Scientist: Which surface of the target does this nanobody cover?

Colleague: It covers a patch of helices and an adjoining loop on ribonuclease 3 from Alphaproteobacteria. The structures here are modelled, so every effect on binding is a prediction, not a measurement.

Scientist: The target sequence is: MTFSALTKAEIGKLEQLLNHRFGDHQLLLRALTHASAVPKGPSYERLEFVGDRVLGLVLAEFFYQSCQSDDEGALSTRLHAAARQPTLAQVAQQLDIAPLVRVQTGIKAATNDSVMSDVMESLLAALYLDGGLEKVQQFVVAHWPLHIGAISQTEKDAKSRLQELAMKRGLALPRYRLISRSGADHEPVMVYGVEVEGFTEQQATGTSRKQAQQMAAAQLIDVMTVTGAGTSYDSARERNGSE

The starting nanobody is: QVQLVESGGGSVQAGGSLRLSCAASGNISGVLIFGWFRQAPGKEREGVAALVKVFGITYYADSVKGRFTVSLDNAKNTVYLQMNSLKPEDTALYYCAAAKELLGRLPLSPELYDYWGQGTQVTVSA

This is the structural model for those sequences.
Amino acid sequence: MTFSALTKAEIGKLEQLLNHRFGDHQLLLRALTHASAVPKGPSYERLEFVGDRVLGLVLAEFFYQSCQSDDEGALSTRLHAAARQPTLAQVAQQLDIAPLVRVQTGIKAATNDSVMSDVMESLLAALYLDGGLEKVQQFVVAHWPLHIGAISQTEKDAKSRLQELAMKRGLALPRYRLISRSGADHEPVMVYGVEVEGFTEQQATGTSRKQAQQMAAAQLIDVMTVTGAGTSYDSARERNGSE
Amino acid sequence: QVQLVESGGGSVQAGGSLRLSCAASGNISGVLIFGWFRQAPGKEREGVAALVKVFGITYYADSVKGRFTVSLDNAKNTVYLQMNSLKPEDTALYYCAAAKELLGRLPLSPELYDYWGQGTQVTVSA
């Protein structure tokens, strides 16, 4: 089987999901057609090319407007996280797109993140070409996991941030130590501690050395910033007994 | 964190108009979306309208499209719901809601919203 037309029910579902009545149903069908289904016919690759850029534009403007204190590096990090293959595949799966994708018999579109990601981009392109940029903006705002506070470079390298913080305050570099290791080799449970001069050691559990150390570092950063911030009424009056 | 206070409810005859206001205060930086919801006696709370601050995008329930308009006054941090051509079926307690994340949930879904007002009553007589 090479290629089957969209049914009336399938078109209705897509138009509801995309909040747009398509003038060109062949564009929709092409957006859903993997190359395996049409060896010599039109498939979604050229639409994917367009969709990638349209998504990038929409996300770039969204983060530029929403995260006005971010520098370009932070904006770029947010955009990449929102536009990467796992995110696109997740959106496609939440919308139950897989049954609509035209693939060669034996290919399982629902379990192939690359296919699902490509289809999501090609659908955005179809929506853009048929409905315009505002339709894509509405769709992305409604369905994307858009994080303005949770995606930051500093959370991704807590060990680096802790080192920078210690250096900024003129303290010795952080020291890490293994507290315990248990569990099976393929499912280890590791507890690491981290210390910085003048602060209580923080401990965290992880499934790897890197994960446990990152979590311990994040906890110590929180301790150091709360203790050292000194902005609260309680800090000024009482906590230290000193001024 | 975010306080939301609705006002402007009341009684009106069918075909009339009302404008609801929702004043937002507290830690409102980072609010991305405001929503209006309503709950009639014996019914589930339903989404009526939503406004995303970025792009100025609005969403409406089918039952109110063309009759209701949501808008935002950024200077006053106040969201409005202009309700025209009111029907007895619009009688409900109306809630303002806000969220700081867009988590892939639909704008008219109450599960998206973290902050809620106490509501203001709208009664439309035949």
């Amino acid at each position: 089987m090479t290629f089957s037309a969209l049914t009336k029910a399938e078109i209705g579902k897509l138009e509801q999901l995309l909040n747009h009545r398509f003038g060109d149903h062949q564009l929709l069908l092409r957006a859903l057609t993997h190359a395996s289904a049409v060896p010599k016919g039109p498939s979604y690759e050229r639409l994917e090319f367009v969709g990638d850029r349209v998504l990038g534009l929409v996300l770039a403007e969204f983060f530029y407007q929403s995260c006005q204190s971010d520098d370009e590096g932070a904006l770029s990090t947010r955009l990449h996280a929102a536009a990467r293959q796992p995110t696109l595949a997740q959106v496609a799966q939440q919308l139950d797109i897989a049954p609509l994708v035209r693939v060669q018999t034996g290919i399982k579109a629902a379990t192939n993140d690359s296919v699902m990601s490509d289809v999501m981009e090609s659908l955005l392109a179809a929506l853009y070409l048929d409905g315009g940029l505002e339709k894509v903006q509405q769709f992305v705002v409604a369905h994307w996991p858009l994080h303005i506070g949770a995606i930051s470079q500093t959370e991704k390298d807590a060990k680096s941030r802790l080192q920078e913080l210690a250096m900024k305050r003129g303290l010795a570099l952080p020291r890490y130590r293994l507290i315990s290791r248990s569990g099976a080799d393929h499912e280890p449970v590791m507890v690491y501690g981290v210390e910085v001069e003048g602060f209580t050691e923080q401990q965290a559990t992880g499934t790897s050395r890197k994960q446990a150390q990152q979590m311990a570092a994040a906890q110590l950063i929180d301790v150091m910033t709360v203790t050292g911030a000194g902005t609260s009424y309680d800090s000024a009056r009482e906590r230290n007994g000193s001024e | 964190q975010v306080q939301l206070v609705e006002s402007g409810g009341g009684s009106v005859q069918a075909g009339g108009s009302l404008r609801l206001s929702c004043a937002a205060s507290g830690n409102i930086s980072g609010v991305l979306i405001f929503g209006w919801f309503r709950q009639a006696p014996g019914k589930e709370r339903e989404g009526v309208a939503a406004l995303v601050k970025v792009f100025g995008i609005t969403y409406y329930a089918d039952s109110v499209k063309g009759r209701f308009t949501v808008s935002l006054d950024n200077a006053k941090n106040t969201v409005y719901l202009q309700m025209n051509s009111l029907k007895p079926e619009d009688t409900a307690l109306y809630y303002c809601a806000a969220a700081k994340e867009l988590l892939g949930r639909l704008p008219l879904s109450p599960e998206l919203y973290d902050y809620w007002g106490q509501g203001t009553q709208v009664t439309v007589s035949a």

With each chain numbered sequentially, not by an antibody scheme, what does leucine in place of the binder's Ile57 do?

Colleague: The mutant ranks better. In CDR2, isoleucine rests against the target's Gln137 and Gln138. Leucine keeps both and also reaches Glu134 and Val141, so branching farther from the backbone seems to suit this helix. The mutant becomes the parent sequence, on which further swaps are made.

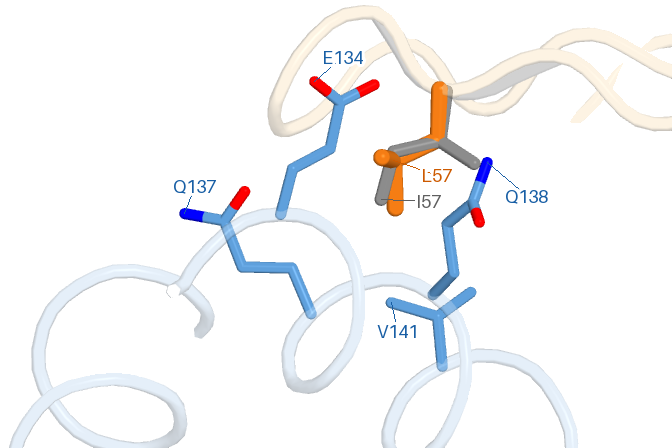
Leucine in place of Ile57 beside target Glu134, Gln137, Gln138 and Val141, with the old side chain gray, the new one orange and target residues blue. Throughout, dashed lines are the polar contacts of just the one model drawn; a bond that most other predictions lack is treated as absent in the text.

Scientist: And phenylalanine in place of Tyr59?

Colleague: The ranking is about level, so tyrosine stays. This CDR2 ring still lies against target Gln138, but without the hydroxyl it loses a hydrogen bond to that residue's backbone. Binder Leu102 gains packing and a backbone hydrogen bond with target Leu146, which may compensate.

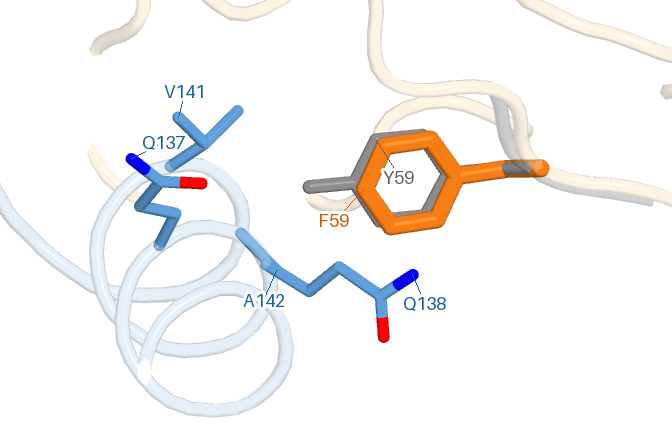
Phenylalanine in place of Tyr59, near target Gln138 and Ala142.

Scientist: What about glycine in place of Thr58, with alanine in place of Leu102?

Colleague: That is a predicted loss, and neither is kept. Position 58 in CDR2 only grazes target Gln138 either way. In CDR3, alanine gives up leucine's contact with target Phe62 and merely brushes Leu146 and His147, while binder Leu103 leaves His147. Lost packing or a looser CDR2 could be responsible.

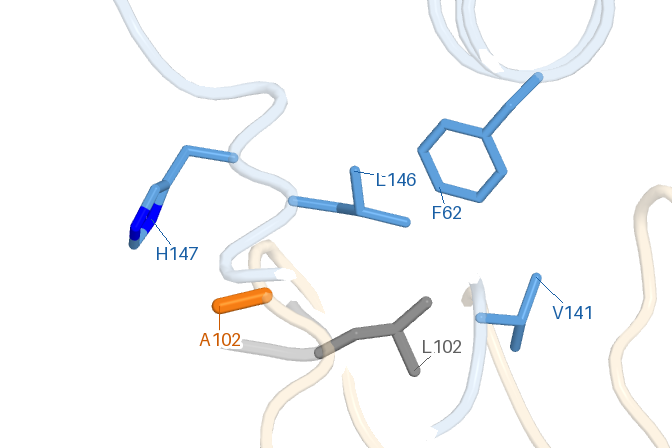
Alanine in place of Leu102, with target Phe62, Leu146 and His147.

Scientist: How does leucine in place of Phe55 fare?

Colleague: The modelled interaction is essentially unchanged, and the parent sequence stands. The CDR2 phenylalanine touches target Val58, Glu61, Phe62, Gln137 and Val141. Leucine retains only Glu61, and binder Val52 loses target Val141. The contacts don't explain why this costs so little.

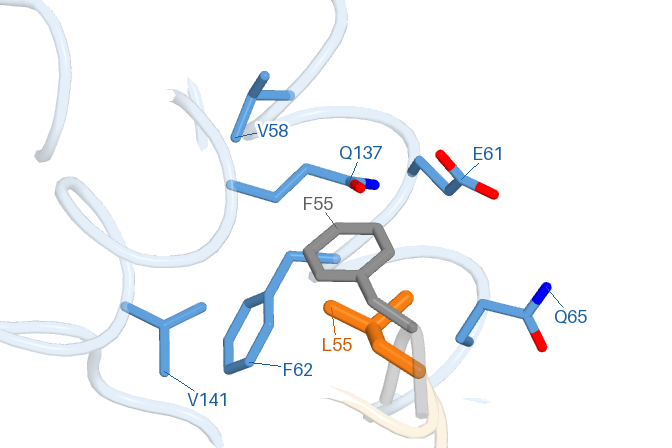
Leucine in place of Phe55, among target Val58, Glu61, Phe62, Gln137 and Val141.

Scientist: Suppose CDR3 has phenylalanine in place of Leu103 and alanine in place of Gly104?

Colleague: The mutant ranks worse and is dropped. In the parent sequence, Leu103 lies against target His147, and Gly104 makes a backbone hydrogen bond with target Trp144. Now the binder shifts: Phe103 meets target Arg161 and Ile221, and Ala104 skims Ala142 and Thr225. Binder Glu111 reaches target Arg169 and binder Asp114 forms a salt bridge with Lys168, but binder Pro107 leaves Ala142. The new contacts apparently fail to replace the original fit.

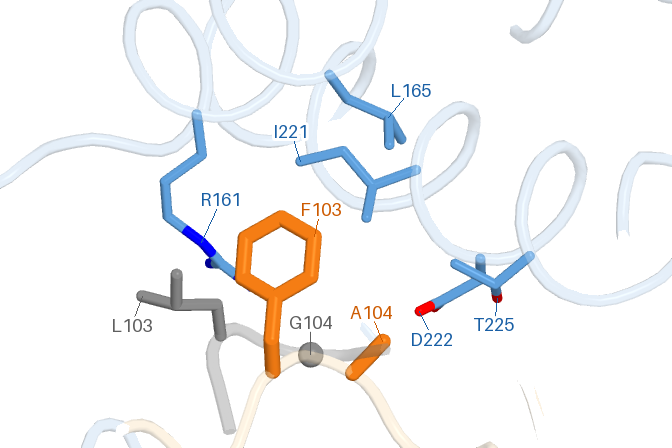
Phenylalanine in place of Leu103 and alanine in place of Gly104, near target Arg161, Ile221 and Thr225, with the old binder laid onto the new pose.

Scientist: What follows from glutamine in place of Val54?

Colleague: The modelled interaction gets weaker, so valine remains. From CDR2, valine contacts target Phe62 and Gln65, and glutamine adds Ser66. Binder Phe55 trades target Val58 for Gln65, and binder Leu103 loses His147. A polar amide may suit the Phe62 ring less well than a compact hydrocarbon does.

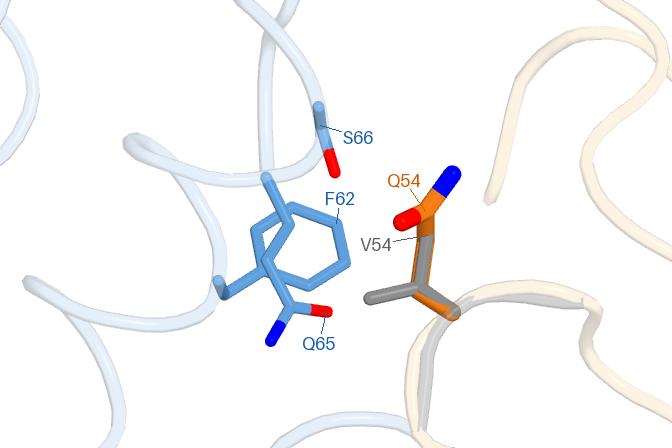
Glutamine in place of Val54, by target Phe62, Gln65 and Ser66, with the old binder laid onto the new pose.

Scientist: And isoleucine in place of Leu32, together with tyrosine in place of Phe55?

Colleague: They are predicted to destabilize the complex, and both are set aside. In CDR1, isoleucine keeps target Ile148 and adds Phe62. Tyrosine preserves most of phenylalanine's contacts but exchanges packing against target Val58 for a hydrogen bond to its backbone, while binder Val52 loses Val141. Taking that hydroxyl out of water might cost more than the bond repays, though either swap could be at fault.

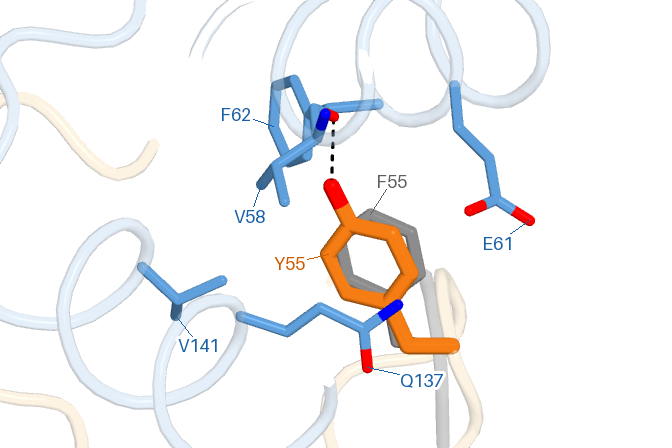
Tyrosine in place of Phe55, with target Val58, Glu61, Phe62, Gln137 and Val141.

Scientist: What of tyrosine in place of Val54 and leucine in place of Gly104?

Colleague: The predicted loss is large, and the parent sequence stays. Valine sits against target Phe62 and Gln65 and glycine bonds to Trp144, but the mutant cannot be placed reliably. Both swaps add bulk, so crowding is plausible at either site.

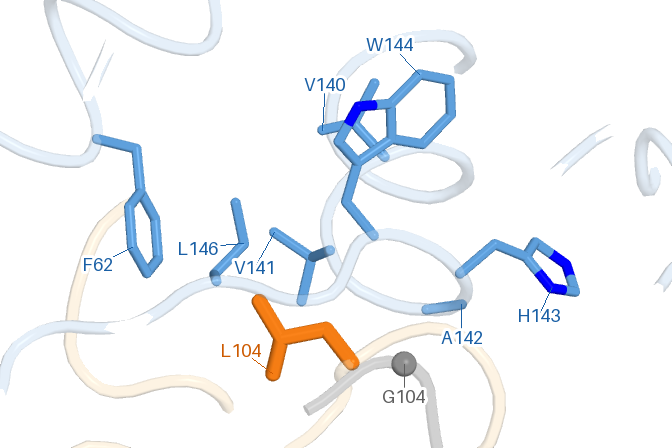
Leucine in place of Gly104, laid onto the parent's pose near target Phe62, Trp144 and Leu146.

Scientist: How about histidine in place of Leu57?

Colleague: It ranks far worse, so leucine is retained. Leucine spans target Glu134, Gln137, Gln138 and Val141, whereas histidine yields no dependable arrangement of the complex. Since isoleucine also fits here, the likely preference is for an aliphatic side chain over a polar ring.

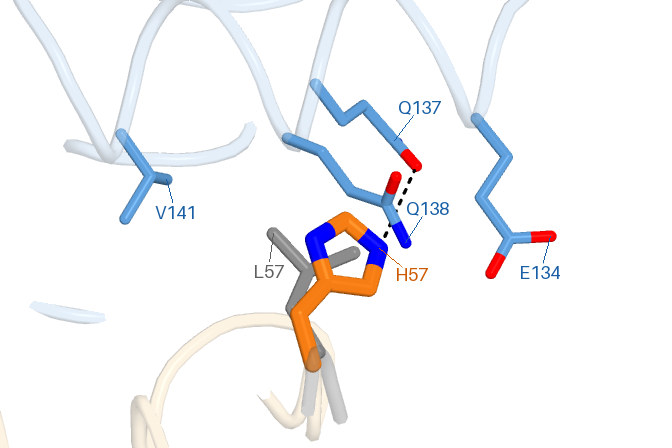
Histidine in place of Leu57, with target Glu134, Gln137, Gln138 and Val141.

Scientist: What does phenylalanine in place of Leu32 do?

Colleague: It weakens the modelled interaction and is not kept. Either side chain touches target Ile148, so the ring gains no partner, and binder Leu57 loses target Glu134. The larger group may nudge the binder out of its fit.

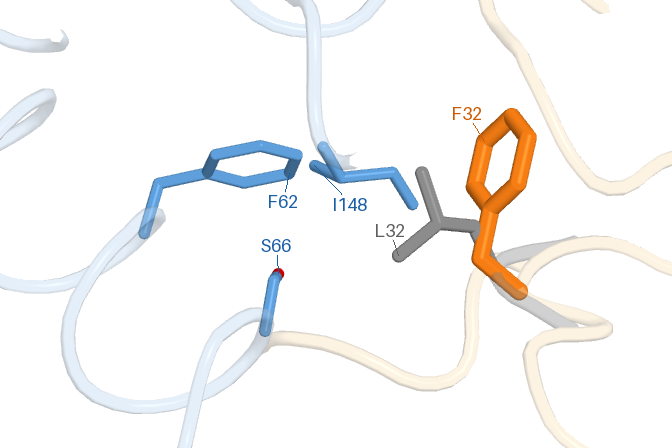
Phenylalanine in place of Leu32, near target Phe62, Ser66 and Ile148.

Scientist: And aspartate in place of Phe55, plus methionine in place of Pro107?

Colleague: The pair is predicted to destabilize the complex greatly and is discarded. Phe55 normally nestles by target Phe62 and Val141, and Pro107 in CDR3 meets target Ala142. The mutant's placement is too uncertain to assign contacts. A charge in a largely nonpolar spot could be costly, as could losing proline's rigidity.

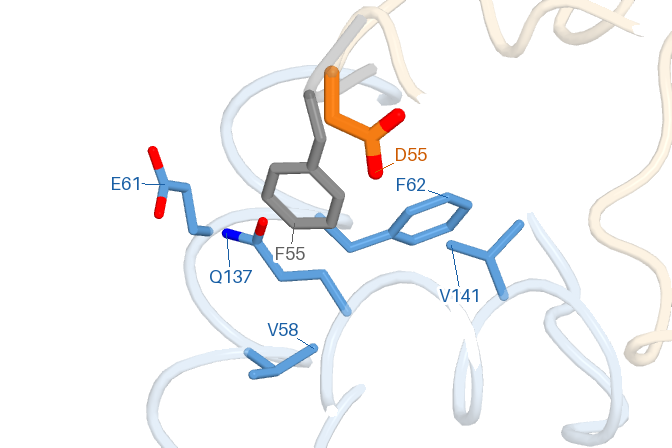
Aspartate in place of Phe55, laid onto the parent's pose among target Glu61, Phe62 and Val141.

Scientist: What about arginine in place of Leu102 and glycine in place of Leu106?

Colleague: That brings a predicted gain and becomes the parent sequence. Arginine gives up target Phe62 and only brushes Leu146 and His147. Glycine replaces leucine's packing against target Ala142 with a hydrogen bond between backbones. Binder Glu101 gains a backbone bond to target Ile148 and contact with Gly149, and binder Tyr59 reaches Ala142. Meanwhile, binder Phe55, Leu57 and Leu103 lose target Val58, Glu134 and His147, respectively. Closer backbone pairing by CDR3 may outweigh those losses, but neither swap can take the credit alone.

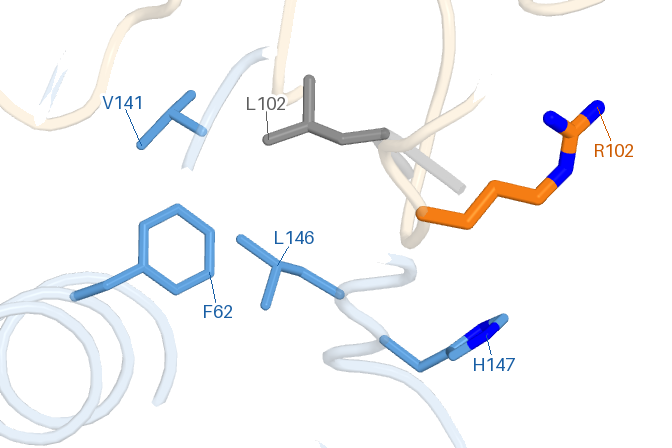
Arginine in place of Leu102, with target Phe62, Leu146 and His147.

Scientist: How does aspartate in place of Ser29 fare?

Colleague: It ranks about the same, and serine stays. Neither residue makes lasting contact with the target from this CDR1 position, which probably explains the indifference.

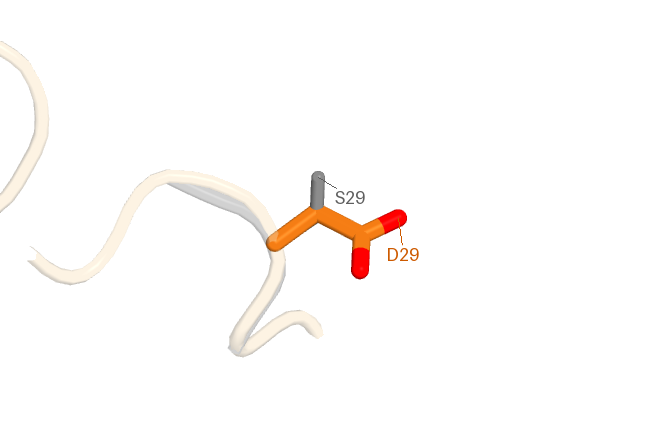
Aspartate in place of Ser29, with the old binder laid onto the new pose and no target residue near enough to draw.

Scientist: And isoleucine in place of Arg105, with asparagine in place of Ser109?

Colleague: The modelled interaction gets stronger, and both CDR3 swaps are carried forward. Arginine lightly touches target Ala142 and His143, and isoleucine just grazes Ala142. Position 109 has no consistent partner before or after. These contacts don't account for the gain.

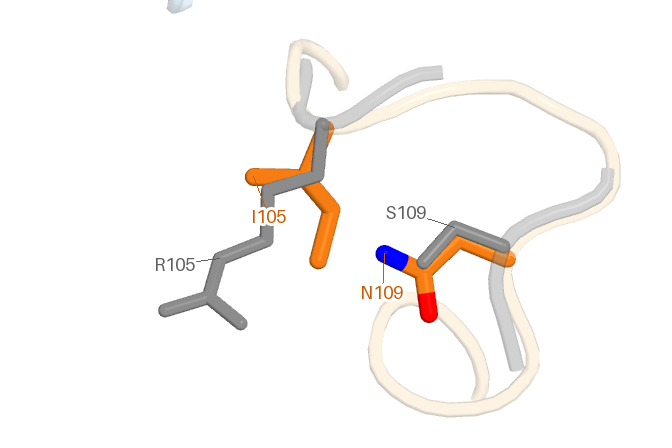
Isoleucine in place of Arg105 and asparagine in place of Ser109, with no target residue near enough to draw.

Scientist: Which design ranks best overall?

Colleague: That mutant, which carries Leu57, Arg102, Ile105, Gly106 and Asn109. It ranks far better than the start, and its interface is predicted with confidence. Its sequence is: QVQLVESGGGSVQAGGSLRLSCAASGNISGVLIFGWFRQAPGKEREGVAALVKVFGLTYYADSVKGRFTVSLDNAKNTVYLQMNSLKPEDTALYYCAAAKERLGIGPLNPELYDYWGQGTQVTVSA

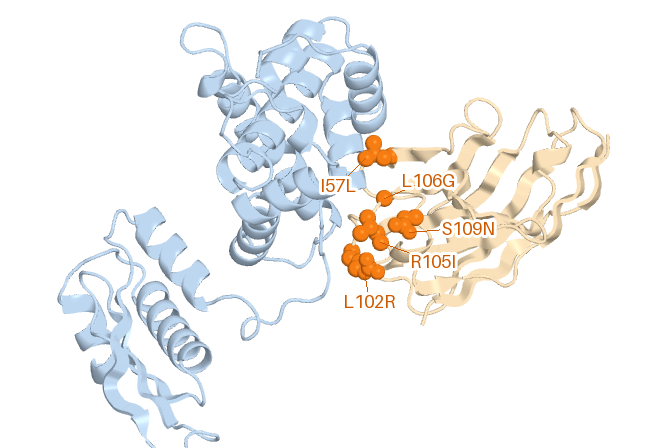
The whole final complex, with the target pale blue, the binder pale orange and side chains that differ from the start as orange spheres.

Scientist: So what does this target want from a binder?

Colleague: The predictions favor nonpolar CDR2 side chains against the helices around target Phe62 and Val141. On the binder, that means a compact valine at 54, phenylalanine or leucine at 55 and, most clearly, leucine at 57. Binder Val52 also covers Val141, Thr58 and Tyr59 hydrogen-bond to target Gln138, and Leu32 meets target Ile148.

They also favor a CDR3 that pairs backbone to backbone. Binder Glu101, Leu103, Gly104 and Gly106 bond to target Ile148, Leu146, Trp144 and Ala142, respectively, with Leu103 against Phe62 and Pro107 against Ala142. Glycine at 104 and 106 probably permits that close approach.

The predictions argue against histidine at 57, glutamine at 54 and phenylalanine at 32. Tyrosine or aspartate at 55 and anything larger than glycine at 104 also look risky, though that evidence comes only from paired swaps.